User: The target is a bacterial Fido domain-containing protein: MAGPIYTWAGRYRQVNVSKGSFHFAAAAQIPRLMAEFETGPLRKFTPCQFPSQDEVVRAIAVVHTELMLIHPFRDGNGRVGRLLAILMALQAGLPPLNFGGIAGRKRREYFAAIRAGMDRDYNPMERVFSAVIRRTLQIS

The starting design is a 68-residue minibinder: MKKVSYERLKERLQSKEFKKLVADLFGGSSPVKFEVSEDSLKFRSKDSELEIEVDEKLRIKIHLFEKN

The two are predicted to dock like this:
């Protein structure tokens, strides 16, 4: 259905999507949820210029998780989410984040971290981004 | 953590290194174009525009605009 004749870039999806038994936000709710995301967690955690790395990790984890739970586009949500996390890291004085370590079993951990956000438990995603930052600093 | 000024962030966002990173992230051959203006980052296609705005106070906003 999302073949080459569809224009992807920048539009919110008009169809519901799921991953396995997990259902992302209903398409009809996306404009409202994105507005609430922007005025809530995005405004709260940007500028991402907090004194401690723990606070930076928290800020990125909350914003990233909330965006991934909304899943506003038919495709590219991960890329947009990673770009936003990179921008927040740059605001905090970090190098651009390297996501190369999220593969295999770590990819399963990452998706579980997104699902934990449904209960406002961001600790799993904080662990994911702590590891991402650690990898980023090692190769930078 | 070290505070980053708006002007220094803009320099990094306009660098060849950052532009390559964005191109790699979006697949290198993506129809989405990337541009940096004085106060925003824009990702454009022929049919729509997605803007991630970073203002001079370093707040981030996300806008979706539909082109005719």
């Amino acid at each position: 259905m999302a073949g080459p004749i569809y224009t992807w870039a920048g539009r919110y999806r008009q169809v519901n999507v799921s991953k396995g038994s997990f259902h992302f936000a209903a398409a009809a709710q996306i404009p409202r949820l994105m507005a609430e995301f922007e005025t809530g967690p995005l405004r709260k955690f940007t500028p991402c210029q907090f004194p401690s790395q723990d606070e930076v990790v928290r800020a990125i984890a909350v914003v990233h998780t909330e965006l991934m739970l909304i899943h506003p586009f038919r495709d590219g949500n991960g890329r947009v989410g990673r770009l936003l996390a990179i921008l927040m890291a740059l605001q905090a004085g970090l190098p651009p984040l390297n996501f190369g370590g999220i593969a295999g079993r770590k990819r399963r951990e990452y998706f579980a971290a997104i699902r934990a956000g449904m209960d406002r438990d961001y600790n799993p995603m904080e662990r994911v981004f702590s590891a991402v930052i650690r990898r980023t600093l090692q190769i930078s | 953590m070290k505070k980053v000024s708006y002007e220094r962030l803009k320099e990094r966002l306009q660098s060849k290194e950052f532009k390559k990173l964005v191109a790699d992230l979006f697949g290198g051959s993506s129809p989405v174009k990337f541009e940096v203006s004085e106060d925003s980052l824009k990702f454009r296609s022929k049919d729509s525009e997605l803007e991630i705005e970073v203002d001079e106070k370093l707040r981030i906003k996300i806008h979706l605009f539909e082109k005719n």

Where do they meet?

Model: The binder's helices and strands cover a largely nonpolar helical stretch of the target, including V80, L83, L84, L87 and L90. Its last strand runs past target E38, T46 and Q91, and its N-terminus lies by target P51. All structures and binding outcomes here are computed, not measured. Each trial is compared with the baseline, the best design so far.

User: Binder L25 rests on target R79, R82 and L83, L58 on P47, and I60 on T46, L84 and Q91; D47 has no steady partner. Does L25->Q/D47->L/L58->A/I60->M strengthen binding?

Model: No, predicted binding gets far weaker. Q25 loses the leucine's contacts, L47 only grazes the target, A58 still meets target P47, and M60 loses a backbone hydrogen bond to target T46. Lost nonpolar packing may contribute, but no replacement is isolated.

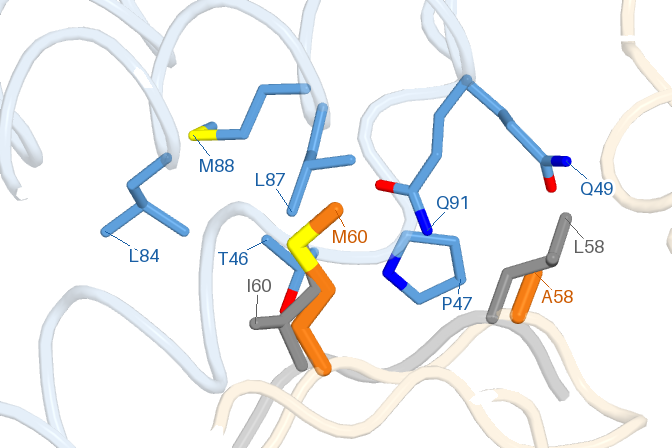
I60->M/L58->A near target T46, P47 and Q91, with old side chains gray, new ones orange and target residues blue. Only one of the repeated predictions is pictured each time, with dashes for its possible hydrogen bonds; only those that persist from model to model count as bonds in the text.

User: Binder V22 grazes target L83, while L58 touches P47 and bonds to Q91 through its backbone. Determine whether binding rises after V22->W/L58->R.

Model: No, it is predicted to fall. W22 settles against target L83 and R58 keeps the old contacts, but binder L21, L25 and I62 lose some of theirs. The bulkier pair may disturb the surrounding fit.

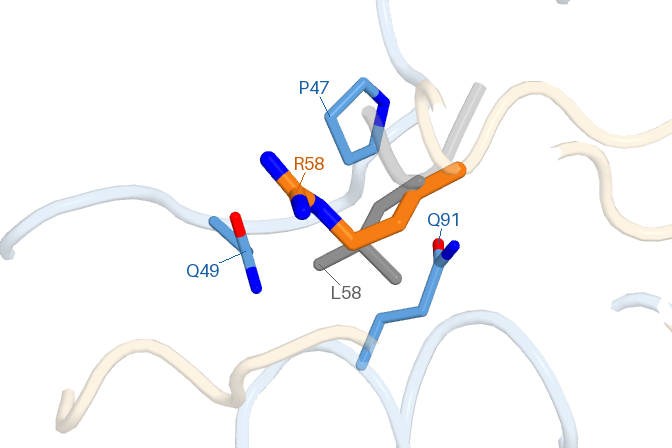
L58->R near target P47, Q49 and Q91.

User: Binder L13, in the first helix, lies against target L87. Comment on whether L13->W favours binding.

Model: It favours binding in the model and joins the baseline. W13 stays on target L87, while binder R12 gains target L90 and binder E49 gains target R11. The broad indole ring probably covers this nonpolar surface better.

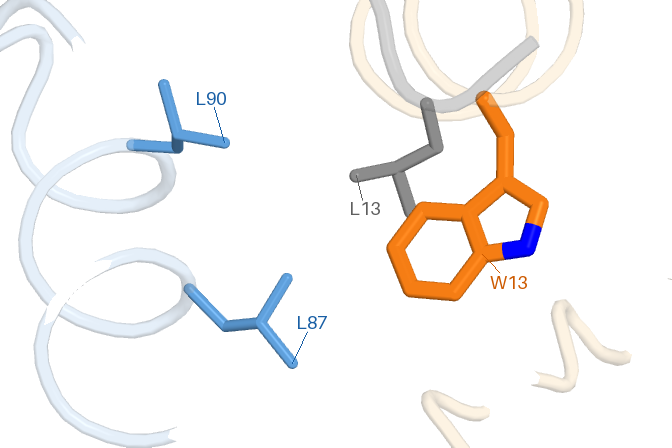
L13->W beside target L87 and L90.

User: Binder I62, in the last strand, touches target W8 and L42, and its backbone bonds to E38. State how I62->L alters the interaction.

Model: The predicted interaction is essentially unaltered, so the baseline stays. L62 touches target F37 and L42, without the E38 bond. These equally sized nonpolar side chains seem to trade one set of contacts for another.

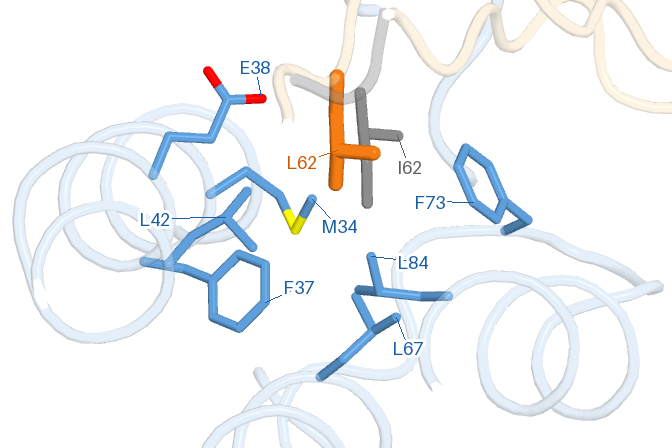
I62->L among target F37, E38 and L42.

User: Binder L21 touches target P96, L25 touches R82 and L83, K57 grazes P47, and E66 forms a salt bridge with R11. Describe how L21->Q/L25->A/K57->M/E66->H binds compared with the baseline.

Model: It is predicted to bind far more weakly. Q21 and M57 keep their partners, but A25 only brushes target I86 and H66 loses the salt bridge. Both lost packing and lost charge pairing could matter.

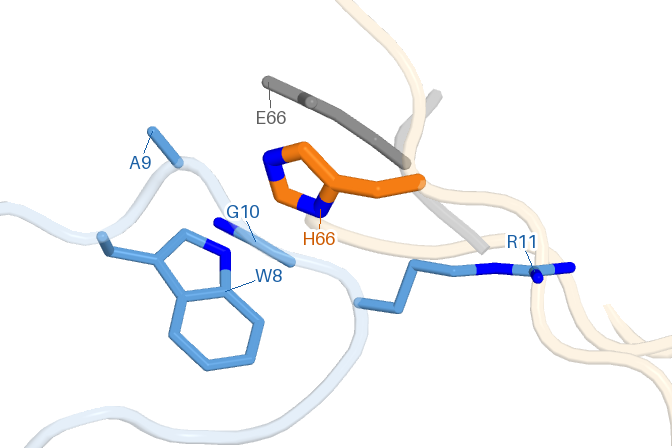
E66->H near target R11, with the old binder laid onto the new pose.

User: Binder M1 nestles among target P51, S52, Q53, A92 and L94, with a backbone bond to P51; K61 skims E38 and L42. Does M1->Q/K61->L strengthen binding?

Model: No, computed binding gets much weaker. Q1 loses the bond and retains only glancing contacts, while L61 remains peripheral. Polar glutamine probably suits methionine's niche poorly, though the replacements are not separated.

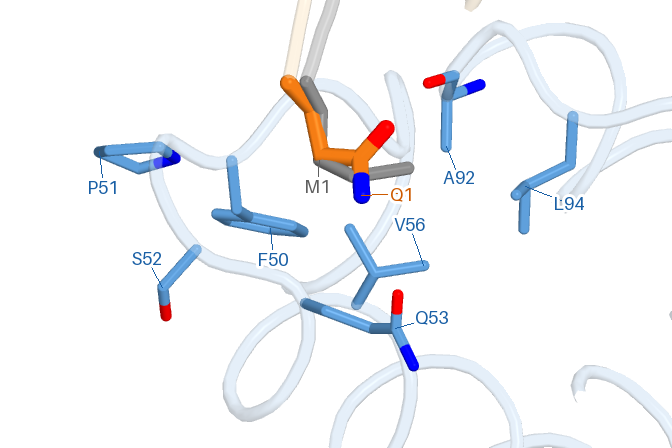
M1->Q near target P51, Q53 and L94.

User: Binder K3 touches target Q49, D47 has no steady partner, E49 pairs with R11, and I62 meets W8, E38 and L42. Determine whether binding rises after K3->P/D47->E/E49->G/I62->L.

Model: Yes, it rises in the prediction, and all four carry forward. The longer E47 forms a salt bridge with target R79, despite nearby D75, while G49 gives up the one with target R11. P3 stays on target Q49, L62 meets target F37 and L42, and binder V4 gains a backbone bond to target Q91. Since I62->L alone is neutral, the gain probably involves the others.

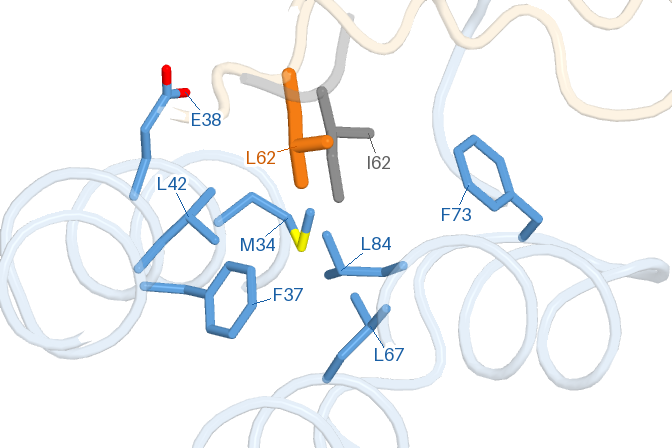
I62->L beside target F37, E38 and L42.

User: Binder L64, in the last strand, touches target G10, R11, Y12 and F73. Comment on whether L64->I favours binding.

Model: It disfavours binding in the model. I64 loses target R11 but keeps the rest. Branching closer to the backbone probably fits this loop less well.

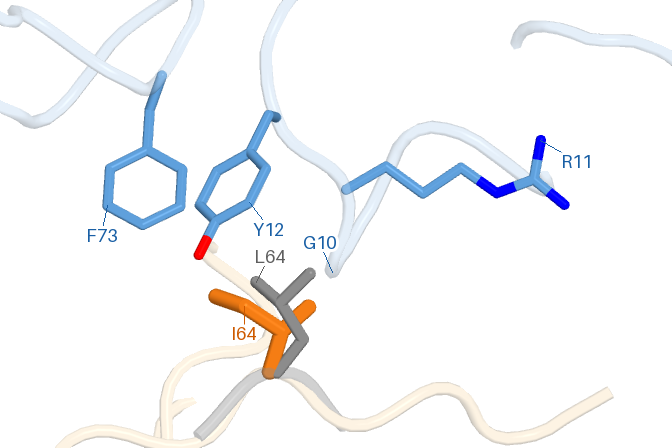
L64->I against target G10, R11, Y12 and F73.

User: In the binder's loops, G28 has no steady partner and K67 grazes target A9. State how G28->S/K67->P alters the interaction.

Model: The predicted interaction is enhanced, making this the baseline. P67 sits against target A9, while S28 stays unengaged. Binder S48 gains a backbone bond to target G10, and binder E47 reaches target Y6. Both replacements restrict the backbone and may steady these loops.

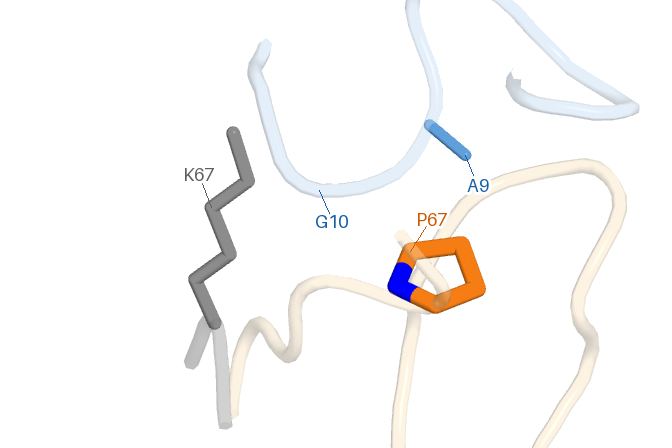
K67->P near target A9 and G10, with the old binder laid onto the new pose.

User: Binder I52, in the third strand, rests on target L83. Describe how I52->V binds compared with the baseline.

Model: It is expected to bind more weakly. V52 still touches target L83, but binder V22 loses that contact, and binder S48 and L50 lose target F73. Removing a methyl group may loosen the surrounding packing.

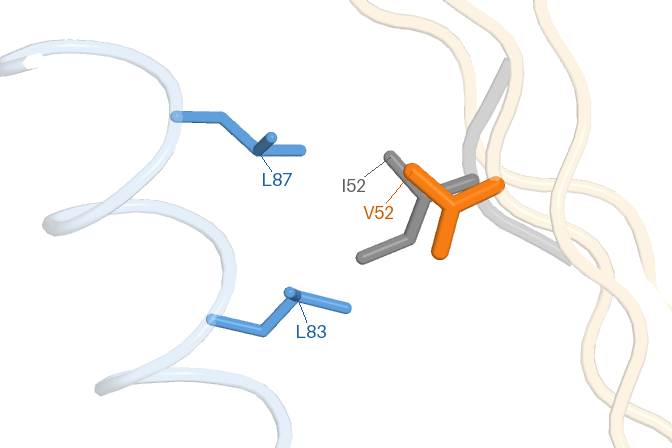
I52->V near target L83 and L87.

User: Binder L41 now has no steady partner, while S48 touches target F73 and bonds to the G10 backbone. Does L41->I/S48->V strengthen binding?

Model: No, predicted binding stays about the same, and neither is kept. I41 stays unengaged and V48 preserves serine's contacts. Binder F26 gains a backbone bond to target R79 while binder I60 loses its bond to target T46, so the shifts may cancel.

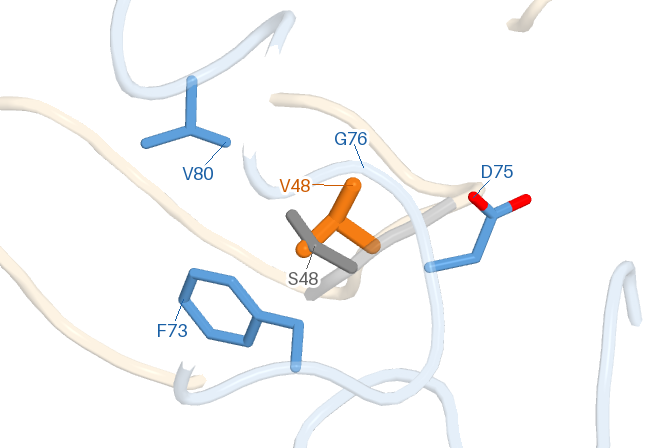
S48->V near target F73 and G76.

User: Binder L25 lies on target R82 and L83, and S48 still meets F73 and G10. Determine whether binding rises after L25->T/S48->P.

Model: No, it falls in the model. T25 makes only light contacts. P48 touches target F73, G76 and V80 but loses the bond to G10, consistent with proline lacking a backbone NH. Either loss could be responsible.

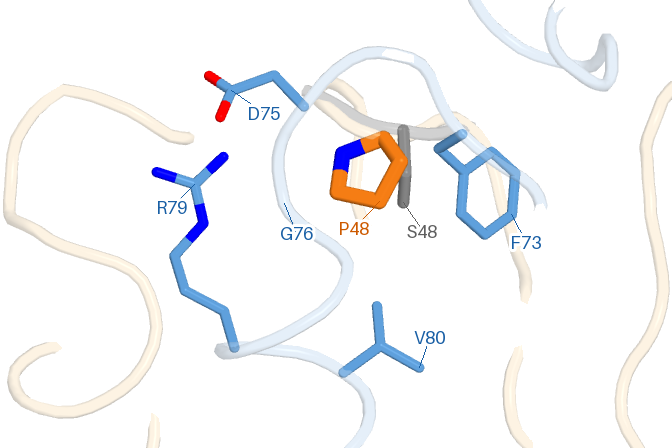
S48->P near target F73, G76 and V80.

User: Binder P3 touches target Q49, and L58 meets P47 and Q91. Comment on whether P3->S/L58->H favours binding.

Model: It strongly disfavours predicted binding. Both positions keep their partners, although binder V22 loses target L83 and binder R59 approaches the like-charged target R43. These modest shifts do not explain so large a drop.

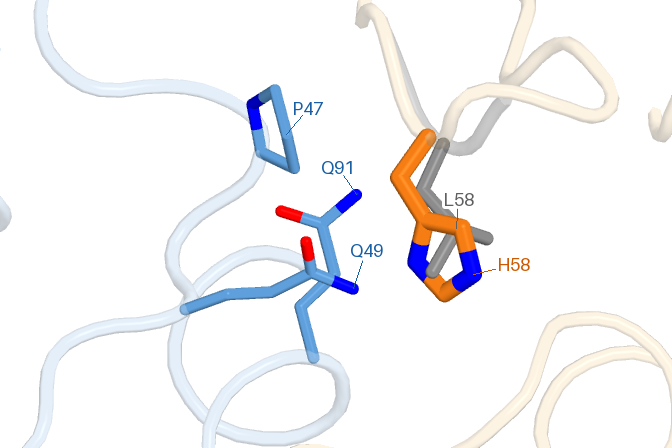
L58->H near target P47, Q49 and Q91.

User: Binder L9 touches target L90, F26 covers R79, V80 and L83, E47 pairs with R79, and K57 grazes P47. State how L9->F/F26->D/E47->Q/K57->D alters the interaction.

Model: The modelled interaction is greatly diminished. D26 only brushes target R79, and Q47 trades the salt bridge for a hydrogen bond to target D75. F9 adds target Q91, and D57 stays peripheral. Replacing an aromatic ring with a charge on a nonpolar patch is a likely cost, though not isolated.

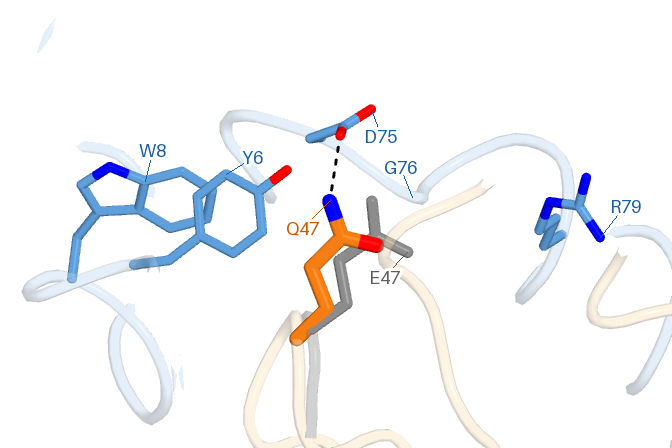
E47->Q near target D75 and R79.

User: Binder E47 meets target Y6 and R79, and S48 meets G10 and F73. Describe how E47->R/S48->Y binds compared with the baseline.

Model: It is predicted to bind about as the baseline does, and is not kept. R47 bonds to the backbone of target P4 and Y6 but sits near positive R79. Y48 spreads over target Y6, W8, D75 and G76, bonding to R79 and G10. These gains may offset the lost salt bridge.

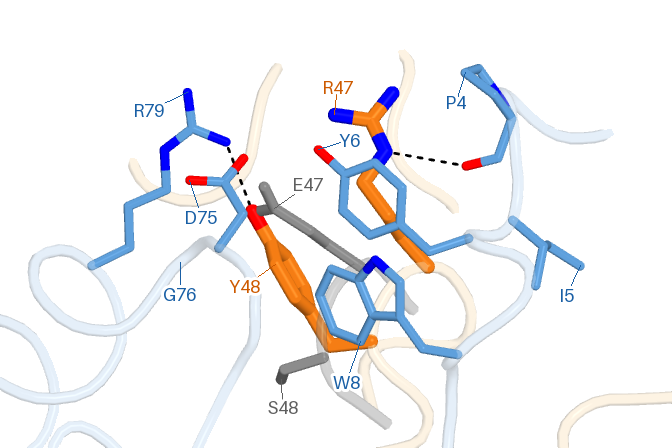
E47->R/S48->Y among target P4, Y6, W8, D75 and R79.

User: Binder I60, in the last strand, touches target L42, T46, L84 and Q91, with a backbone bond to T46. Does I60->E strengthen binding?

Model: No, predicted binding gets far weaker. E60 keeps that bond and adds hydrogen bonds to target Q91 and the M88 backbone. They probably cannot repay the cost of burying a charge beside target L84 and L87.

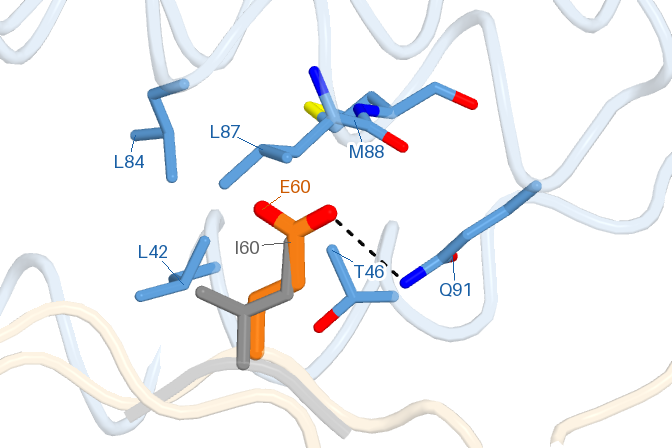
I60->E among target T46, L84, L87, M88 and Q91.

User: Binder S48 meets target G10 and F73, while L58 touches P47 and bonds to Q91. Determine whether binding rises after S48->V/L58->G.

Model: Yes, it is predicted to rise, and both are kept. V48 preserves serine's contacts; G58 loses target P47 but keeps the backbone bond. Binder F18 gains target L87, and binder F26 bonds to target R79. S48->V is neutral alongside L41->I, so glycine's flexibility may help, but neither replacement is tested alone.

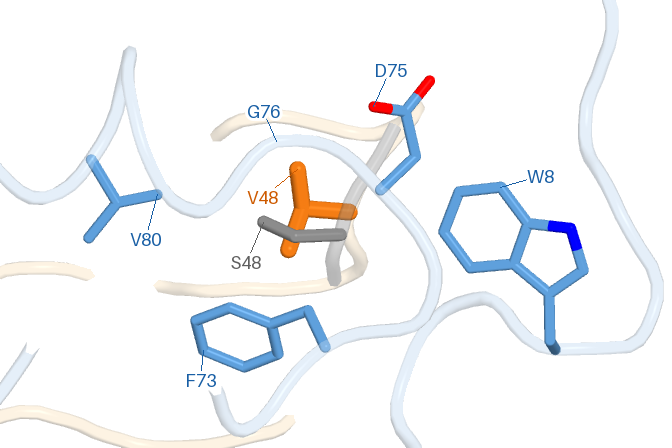
S48->V near target F73, G76 and V80.

User: Which design is best overall?

Model: This last one, with a confidently modelled interface and far better predicted binding than the start. It carries K3->P/L13->W/G28->S/D47->E/S48->V/E49->G/L58->G/I62->L/K67->P: MKPVSYERLKERWQSKEFKKLVADLFGSSSPVKFEVSEDSLKFRSKEVGLEIEVDEKGRIKLHLFEPN

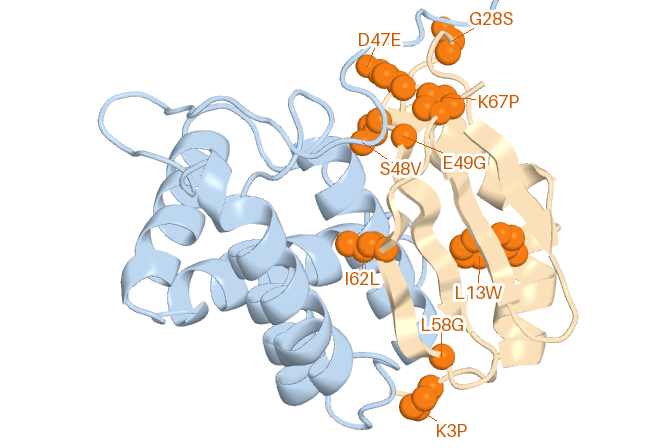
The final complex, target pale blue and binder pale orange, with side chains that differ from the start as orange spheres.

User: What does this target want from a binder?

Model: The predictions favour nonpolar cover over target V80, L83, L84, L87 and L90. Single replacements support tryptophan at binder position 13, isoleucine at 52 and 60, and leucine at 64 against the target's G10 loop; 62 accepts leucine or isoleucine. Combined trials suggest, less firmly, keeping binder M1, L25 and F26.

Around that core, the favoured design makes backbone bonds from binder 48 to target G10, 58 to Q91, 60 to T46 and 62 to E38. It has prolines at binder 3 and 67, glycine at 58, and glutamate at 47 facing target R79, although that salt bridge appears replaceable.

The predictions argue against a buried charge at binder 60, valine at 52 and isoleucine at 64. More tentatively, they disfavour small or polar residues at 25 and 26, glutamine at 1, proline at 48, and arginine or histidine at 58.